# Mutations in a minibinder designed against prefoldin subunit 2

Target, prefoldin subunit 2 from Phaffomycetaceae: MSQQYTEVLQVKYNQYQSTINEINAKITQLKTDEEEHKIVLETLNKTPNERKCFRMVGGALIEKNVGETIPVLDVKLSNITKTVQSLTQELKKVIEEFENWKKEKHIKIIKQ

Starting minibinder, 94 residues: GPRIRVEEEKDKNGHIFYRVIVEDEKTGRELAEYLVIGDFIIAARESDLGIDPKKVKSIPLKPPKSNSKLARRAVQLVKDFFEINFGVKVEIQN

Modelled complex:
């Protein structure tokens, strides 16, 4: 193997690892958002519909009531869940591609 | 005047939220309670707070014992909420 060929393999190895790390980080972020929305919905479902509910968005305070907030959050939570599902499937695909590429190129543990 | 107390709580499932209690500073009588979860504020119990911006220059806020990132975010959100919604300054205490 030429030194140039080995450097190309190392770059591609690092690119796979970077992609996997980025997808994992996004999934973690979305799971935190998902948990927060679940907790809010649990609380709102126990609260009278006419009760005031406020949300801080970019320094602006938006006032609504519980009854009009619940359906909006249900949709938002569904979308977050679907995105987590999609990214999890993409992660599995990328990991499988990485493993196949490592086998094809006979990559072994070279450095720590 | 009123004062604000923020307390960290866990629900039955172990999720962290914050209780925000507004009290009459002199009597200790509870005037209102809000729940803070993420960037949402829910008025659990609310009455006329008697906040007159001409008479009340600042309201003290006692933060929770926790100094986590979540706690600091909640304290800042509570400060912003009262300053925007009621037109007063909020002073975070130790």
């Amino acid at each position: 193997m030429s030194q140039q060929y080995t450097e190309v393999l190392q770059v591609k190895y690092n690119q796979y690892q970077s992609t996997i790390n980025e997808i994992n980080a996004k999934i973690t972020q979305l799971k935190t958002d998902e948990e927060e929305h679940k907790i809010v919905l649990e609380t709102l479902n126990k609260t009278p519909n006419e009760r005031k509910c406020f949300r801080m968005v970019g320094g602006a305070l938006i006032e609504k009531n519980v009854g009009e907030t619940i359906p909006v959050l249900d949709v938002k939570l569904s979308n977050i869940t679907k995105t987590v599902q999609s990214l999890t499937q993409e992660l599995k695909k990328v990991i499988e591609e990485f493993e196949n590429w490592k086998k094809e190129k006979h990559i072994k543990i070279i450095k720590q | 005047g009123p004062r604000i107390r923020v307390e960290e709580e866990k629900d039955k499932n172990g999720h962290i939220f914050y209780r925000v209690i507004v009290e009459d500073e002199k009597t200790g009588r509870e005037l209102a309670e809000y729940l803070v979860i993420g960037d949402f504020i829910i008025a659990a119990r609310e009455s006329d707070l008697g906040i007159d911006p001409k008479k009340v220059k600042s309201i003290p806020l006692k933060p929770p014992k926790s100094n986590s990132k979540l706690a600091r975010r909640a304290v800042q959100l509570v400060k912003d909420f009262f300053e925007i919604n009621f037109g007063v300054k909020v002073e975070i205490q130790n």

The site combined a helical surface of the target, including Ile39, Val40, Thr43 and Leu44, with neighboring strands bearing Phe54, Met56 and Leu61. In the starting design, binder strand 4 formed backbone hydrogen bonds with target Lys52 and Phe54, while binder helix 1 covered the nonpolar side chains of the target strands.

All structures and binding effects described here were computed, not measured in a laboratory. Each variant was built from and compared with the reference, the best design up to that point.

## I37N

With I37N installed, the design was predicted to be an inferior binder, and the mutation was dropped. Binder Ile37, on strand 3, had rested against target Ile39 and Val40. The variant could not be placed reliably on the target, so its contacts were unknown. A polar amide was probably a poor substitute for a hydrocarbon side chain beside these nonpolar residues.

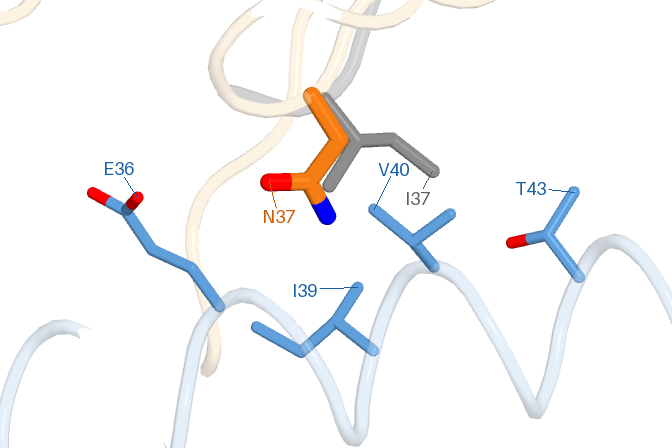
I37N near target Glu36, Ile39, Val40 and Thr43, with the old side chain in gray, the new one in orange and target residues in blue. Dashes in these pictures mark polar contacts in a single prediction; the description keeps to bonds found in a majority of the models.

## I37N, I41L and I42T

Together, I37N, I41L and I42T appeared highly unfavorable to predicted binding, and the starting design remained the reference. On binder strand 4, Ile41 had met target Phe54 through both backbone and side chain, and Ile42 had contacted target Thr43 and Leu44. Again, no dependable model of the complex emerged. The loss exceeded that of I37N alone, suggesting further disruption of nonpolar packing, but the two added mutations could not be assessed separately.

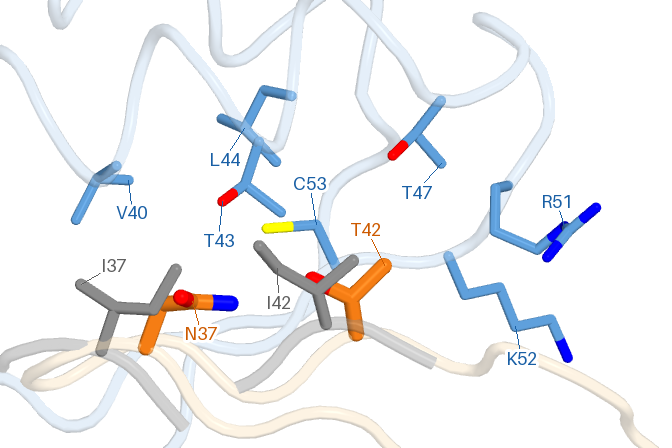
I42T and I37N, with target residues including Val40, Thr43 and Leu44.

## F40V

When introduced into the binder, F40V improved predicted binding, and this variant became the reference. Binder Phe40, on strand 4, had contacted target Val40, Arg55 and Leu73. Valine kept the first two partners but not Leu73. Binder Ile37 also lost contact with target Ile39, as did binder Ile42 with target Thr43. These losses did not explain the gain, but a compact, β-branched side chain may have suited the strand and the available space better than a ring.

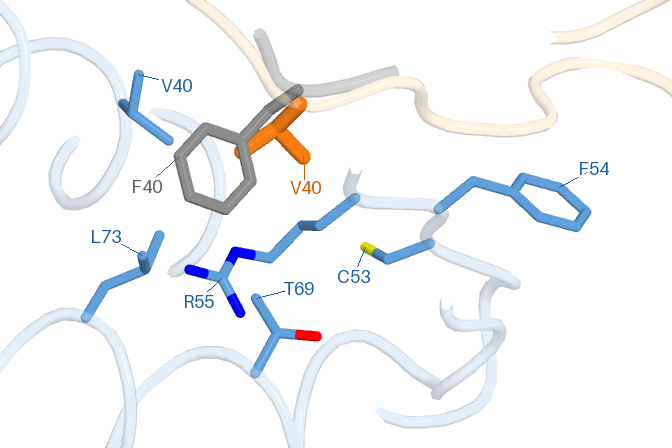
F40V, with target residues including Val40, Arg55 and Leu73.

## I37H

With I37H, modelled engagement with the target was preserved, and the reference was unchanged. Binder Ile37 now lay against target Val40 and Thr43, whereas histidine reached only Thr43. Its ring may have supplied packing surface that asparagine lacked, although the two were tested in different backgrounds.

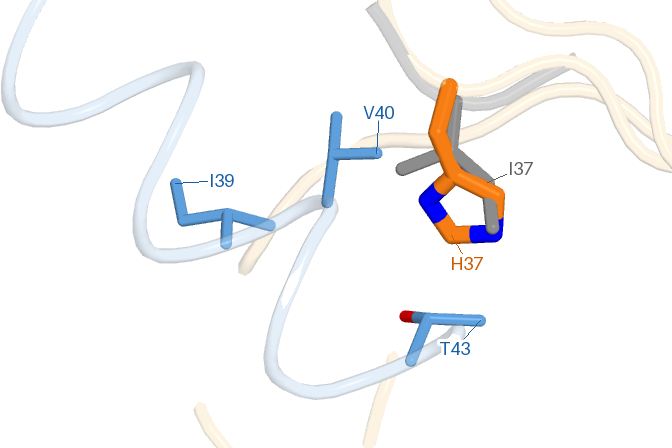
I37H beside target Ile39, Val40 and Thr43.

## V40F, R73K and I84K

Carrying V40F, R73K and I84K, the design was computed to be a poorer binder, and none of the three was kept. Binder Phe40 regained target Leu73, and nearby packing returned to its starting pattern. On binder helix 1, Arg73 had formed a salt bridge with target Glu36, which lysine did not maintain. Binder Lys84 still contacted target Met56 and Leu61 and added a hydrogen bond to the backbone of target Gly59. Undoing F40V probably contributed to the decline, but the share of each mutation was unresolved.

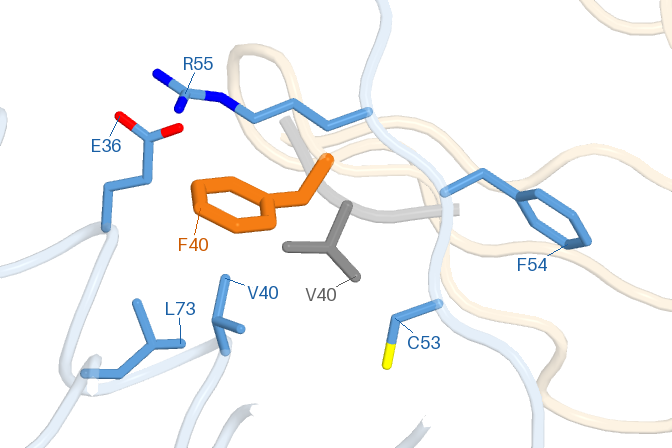
V40F, with target residues including Val40, Arg55 and Leu73.

## N85K

Placed in the reference, N85K appeared favorable to predicted binding and was carried forward alongside F40V. Binder Asn85, on helix 1, had touched target Leu61. Lysine instead lay against target Phe54 and formed a salt bridge with target Glu63. It probably suited this spot because its hydrocarbon stem could cover the aromatic ring while its charged tip reached the carboxylate.

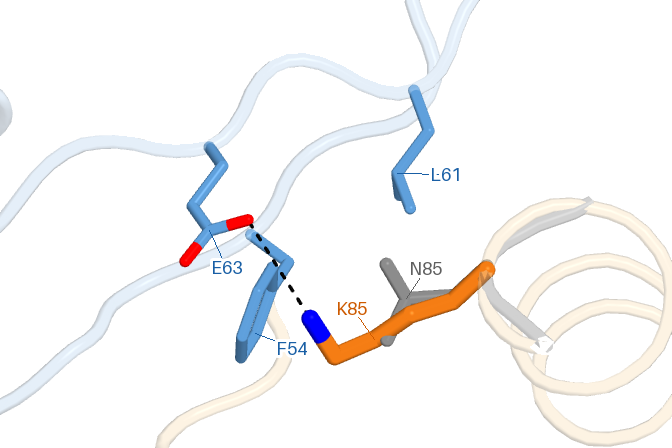
N85K with target Phe54, Leu61 and Glu63.

## N13K

Introducing N13K had essentially no effect on predicted binding, and it was not retained. Asn13, in a binder loop, had only grazed target Glu42, whereas lysine formed a salt bridge with it. Ion pairs on loops often yield little, since they cost both hydration and mobility, and that may have applied here.

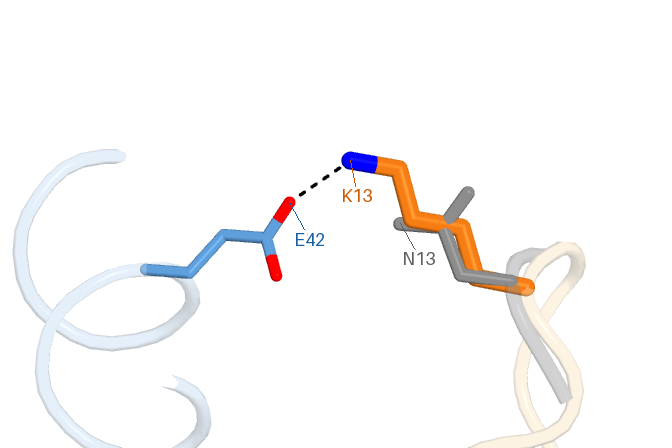
N13K beside target Glu42.

## R73F

Once the binder took on R73F, its modelled engagement was impaired, so arginine stayed. The salt bridge to target Glu36 disappeared, and phenylalanine found no lasting partner. A hydrogen bond from the backbone of binder Ala44 to target Arg51 was also lost. The likely cause of the decline was that an uncharged ring could not pair with the target carboxylate.

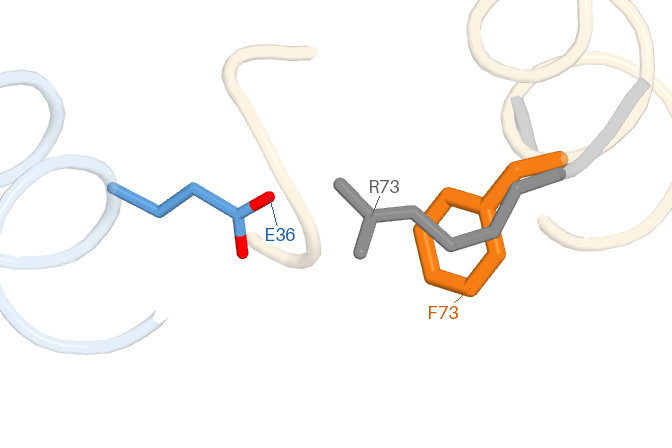
R73F near target Glu36.

## I84Q

With I84Q installed, the design was predicted to be an equivalent binder, and the reference kept Ile84. Glutamine preserved the contacts with target Met56 and Leu61 and added hydrogen bonds to the target backbone at Gly59 and Leu61. These bonds may merely have replaced ones otherwise made with water.

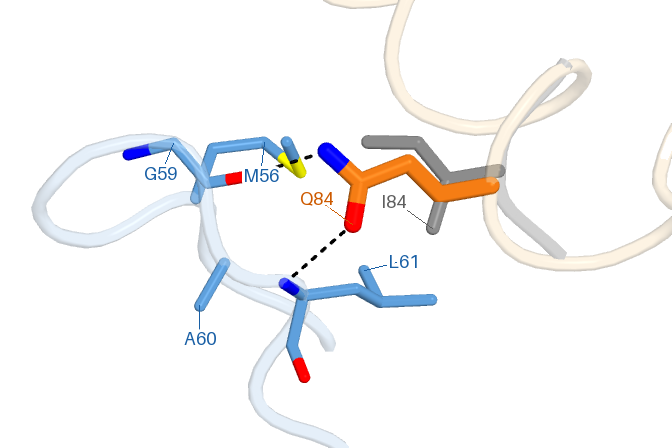
I84Q with target Met56, Gly59, Ala60 and Leu61.

## H15F, D39S and A44T

The combination of H15F, D39S and A44T seemed unfavorable to computed binding and was set aside. On binder strand 2, Phe15 contacted target Ile39 as histidine had. Binder loop residue Asp39 had by now only glancing contact with target Phe54 and Arg55, and serine added similarly faint contact with Glu36 and Met56. Binder Thr44 kept the backbone hydrogen bond to target Arg51. These small differences neither explained the decline nor singled out a mutation.

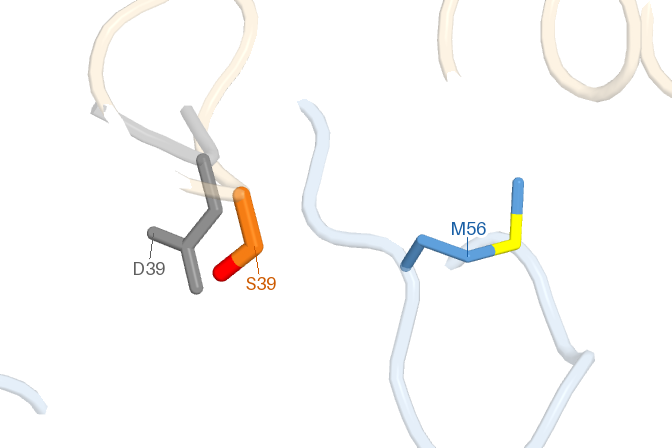
D39S near target Met56.

## V40N

When introduced into the binder, V40N severely impaired predicted binding, and valine was retained. Asparagine still touched target Arg55 but lost target Val40. Binder Ile37 also parted from target Thr43, and the salt bridges from binder Glu46 to target Lys52 and from binder Arg73 to target Glu36 were lost. A polar amide at this nonpolar position apparently unsettled the wider interface. Together with the phenylalanine result, this suggested a need for a side chain both compact and hydrophobic.

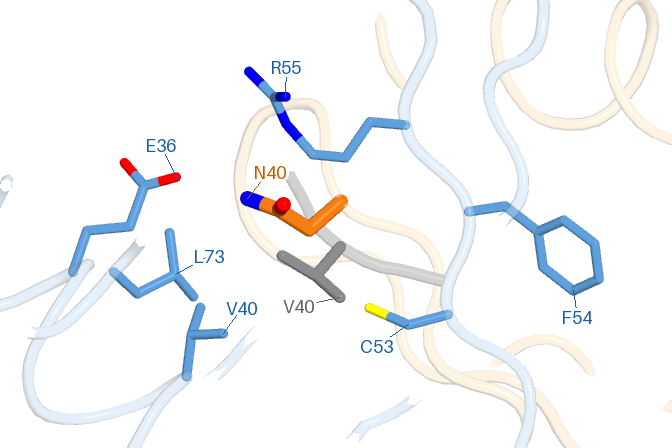
V40N, with target residues including Glu36, Val40 and Arg55.

## N13K, A44I and L70K

With N13K, A44I and L70K, engagement was expected to be preserved, and the reference stood. Binder Lys13 again paired with target Glu42. Binder Ile44 kept the hydrogen bond to target Arg51, which used the binder's backbone. On binder helix 1, Leu70 had only brushed target Glu36, and lysine made no persistent contact despite its complementary charge.

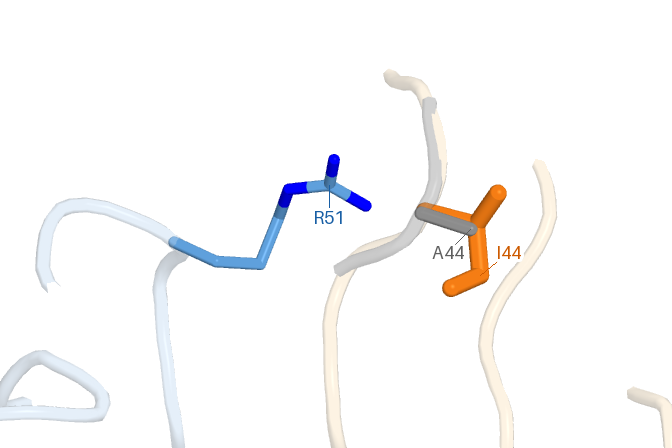
A44I beside target Arg51.

## I84Y

The I84Y variant was modelled as a comparable binder and was not adopted. Tyrosine kept target Met56 and Leu61 and also reached target Ala60, while binder Ala44 lost its backbone hydrogen bond to target Arg51. As with glutamine, position 84 seemed tolerant of a side chain that still covered Met56 and Leu61.

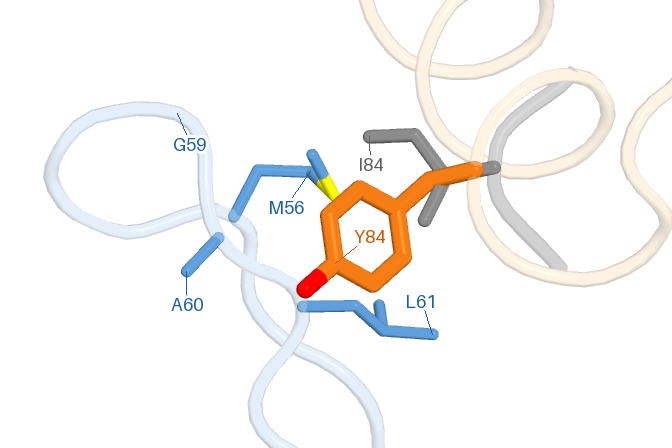
I84Y with target Met56, Gly59, Ala60 and Leu61.

## R73E

In the reference, R73E appeared detrimental to predicted binding and was discarded. Glutamate lost the salt bridge with target Glu36 and made no stable contact in its place. Like charges may have repelled, but neutral phenylalanine had also fared worse, so the missing arginine pairing was the simpler shared explanation.

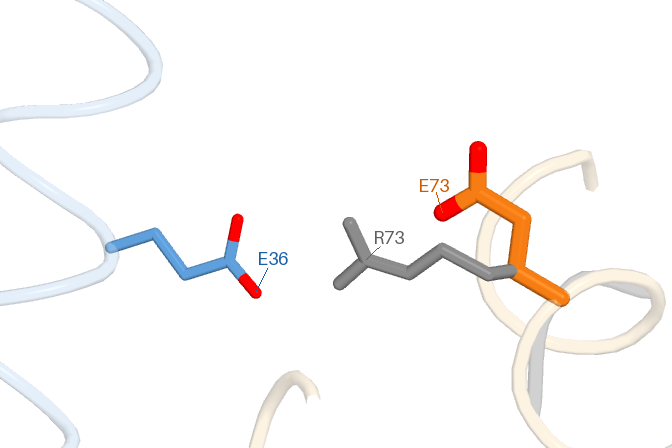
R73E near target Glu36.

## A44K

Introducing A44K left computed binding about the same, and the reference did not change. The backbone hydrogen bond from binder Ala44, on strand 4, to target Arg51 gave way to a marginal contact. Lysine offered no charge complementarity to arginine, and the result suggested that this hydrogen bond was dispensable.

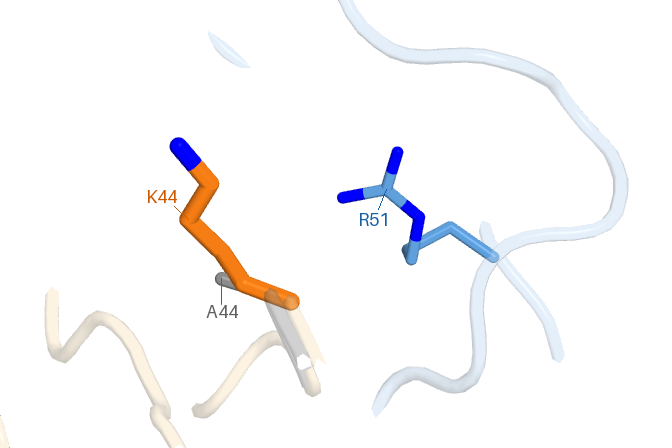
A44K beside target Arg51.

## K12E, D39G and A44D

When the binder took on K12E, D39G and A44D, its predicted engagement was enhanced, and all three entered the reference. Binder loop residue Lys12 had lacked a regular partner, whereas glutamate formed a salt bridge with target Lys46. Binder Asp44 replaced the backbone hydrogen bond to target Arg51 with a salt bridge. Binder Gly39, like aspartate before it, made only light contact, though it may have eased the turn into strand 4. Matching acidic residues to basic ones was a plausible source of the gain, but none of these mutations was tested alone.

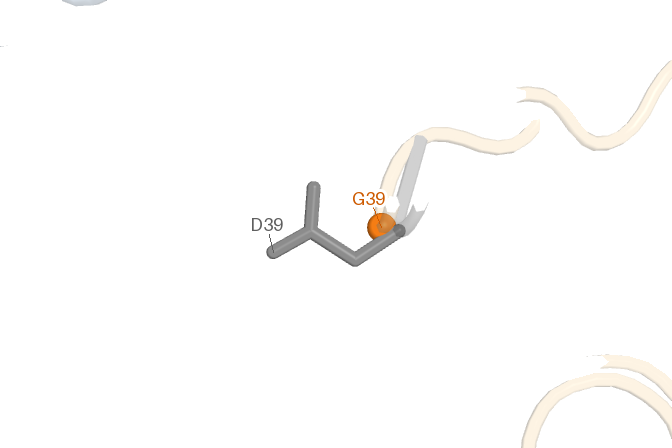
D39G, with no target residue near enough to be drawn.

## N13K alongside Glu12

With N13K installed in the updated reference, the design was again predicted to be an equivalent binder, and Asn13 was kept. Lysine once more turned a faint contact with target Glu42 into a salt bridge. This pairing thus formed in each variant carrying it without any evident benefit.

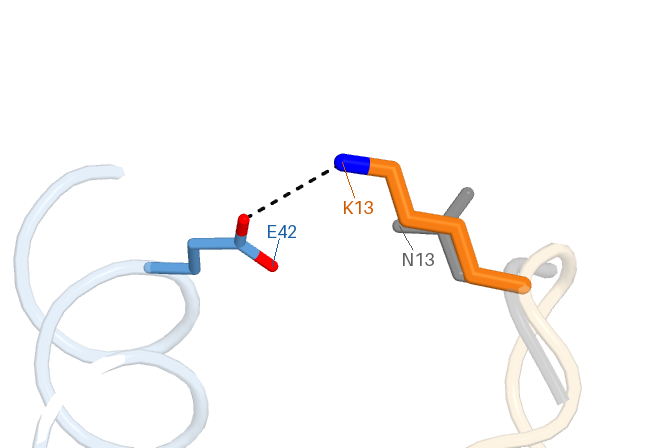
N13K next to target Glu42.

## H15V

H15V seemed inconsequential for modelled binding and was not carried forward. Valine contacted target Ile39 just as binder His15 had. Elsewhere, binder Ile42 gained contact with target Arg51, and binder Glu12 lost its salt bridge to target Lys46. Either these changes offset each other or neither mattered much.

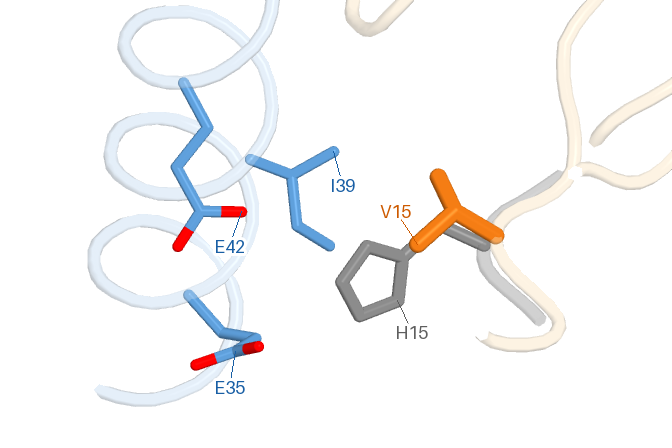
H15V with target Glu35, Ile39 and Glu42.

## The design with K12E, D39G, F40V, A44D and N85K

The best design overall carried these five mutations. Its interface was modelled with confidence, and its predicted binding was far better than that of the starting design.

Final sequence: GPRIRVEEEKDENGHIFYRVIVEDEKTGRELAEYLVIGGVIIADRESDLGIDPKKVKSIPLKPPKSNSKLARRAVQLVKDFFEIKFGVKVEIQN

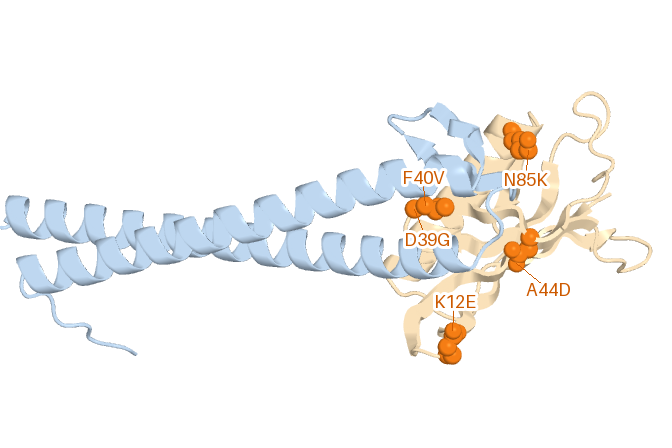
The whole final complex, with the target in pale blue, the binder in pale orange and side chains that differ from the start as orange spheres.

## What the predictions favored

The predictions favored a binder strand paired with the target backbone, through binder Ile41 and Ala43, with nonpolar side chains alongside. Binder Ile37, Val40 and Ile42 covered the target helix between Ile39 and Leu44. Binder position 40 did best with compact, hydrophobic valine, while position 37 accepted isoleucine or histidine. On binder helix 1, Leu77, Phe81 and Ile84 covered target Phe54, Met56 and Leu61. Positions 77 and 81 were never varied, and position 84 tolerated glutamine or tyrosine.

Around this core, the predictions favored binder Arg73 opposite target Glu36 and binder Lys85 opposite target Phe54 and Glu63. Acidic residues at binder positions 12 and 44, facing target Lys46 and Arg51, were supported only as a set with Gly39. The choices to avoid were asparagine at binder position 37 and especially at 40, a bulky ring at 40, and replacements for Arg73 that gave up its salt bridge. Extra polar contacts from binder positions 13 and 84 brought no predicted gain in binding.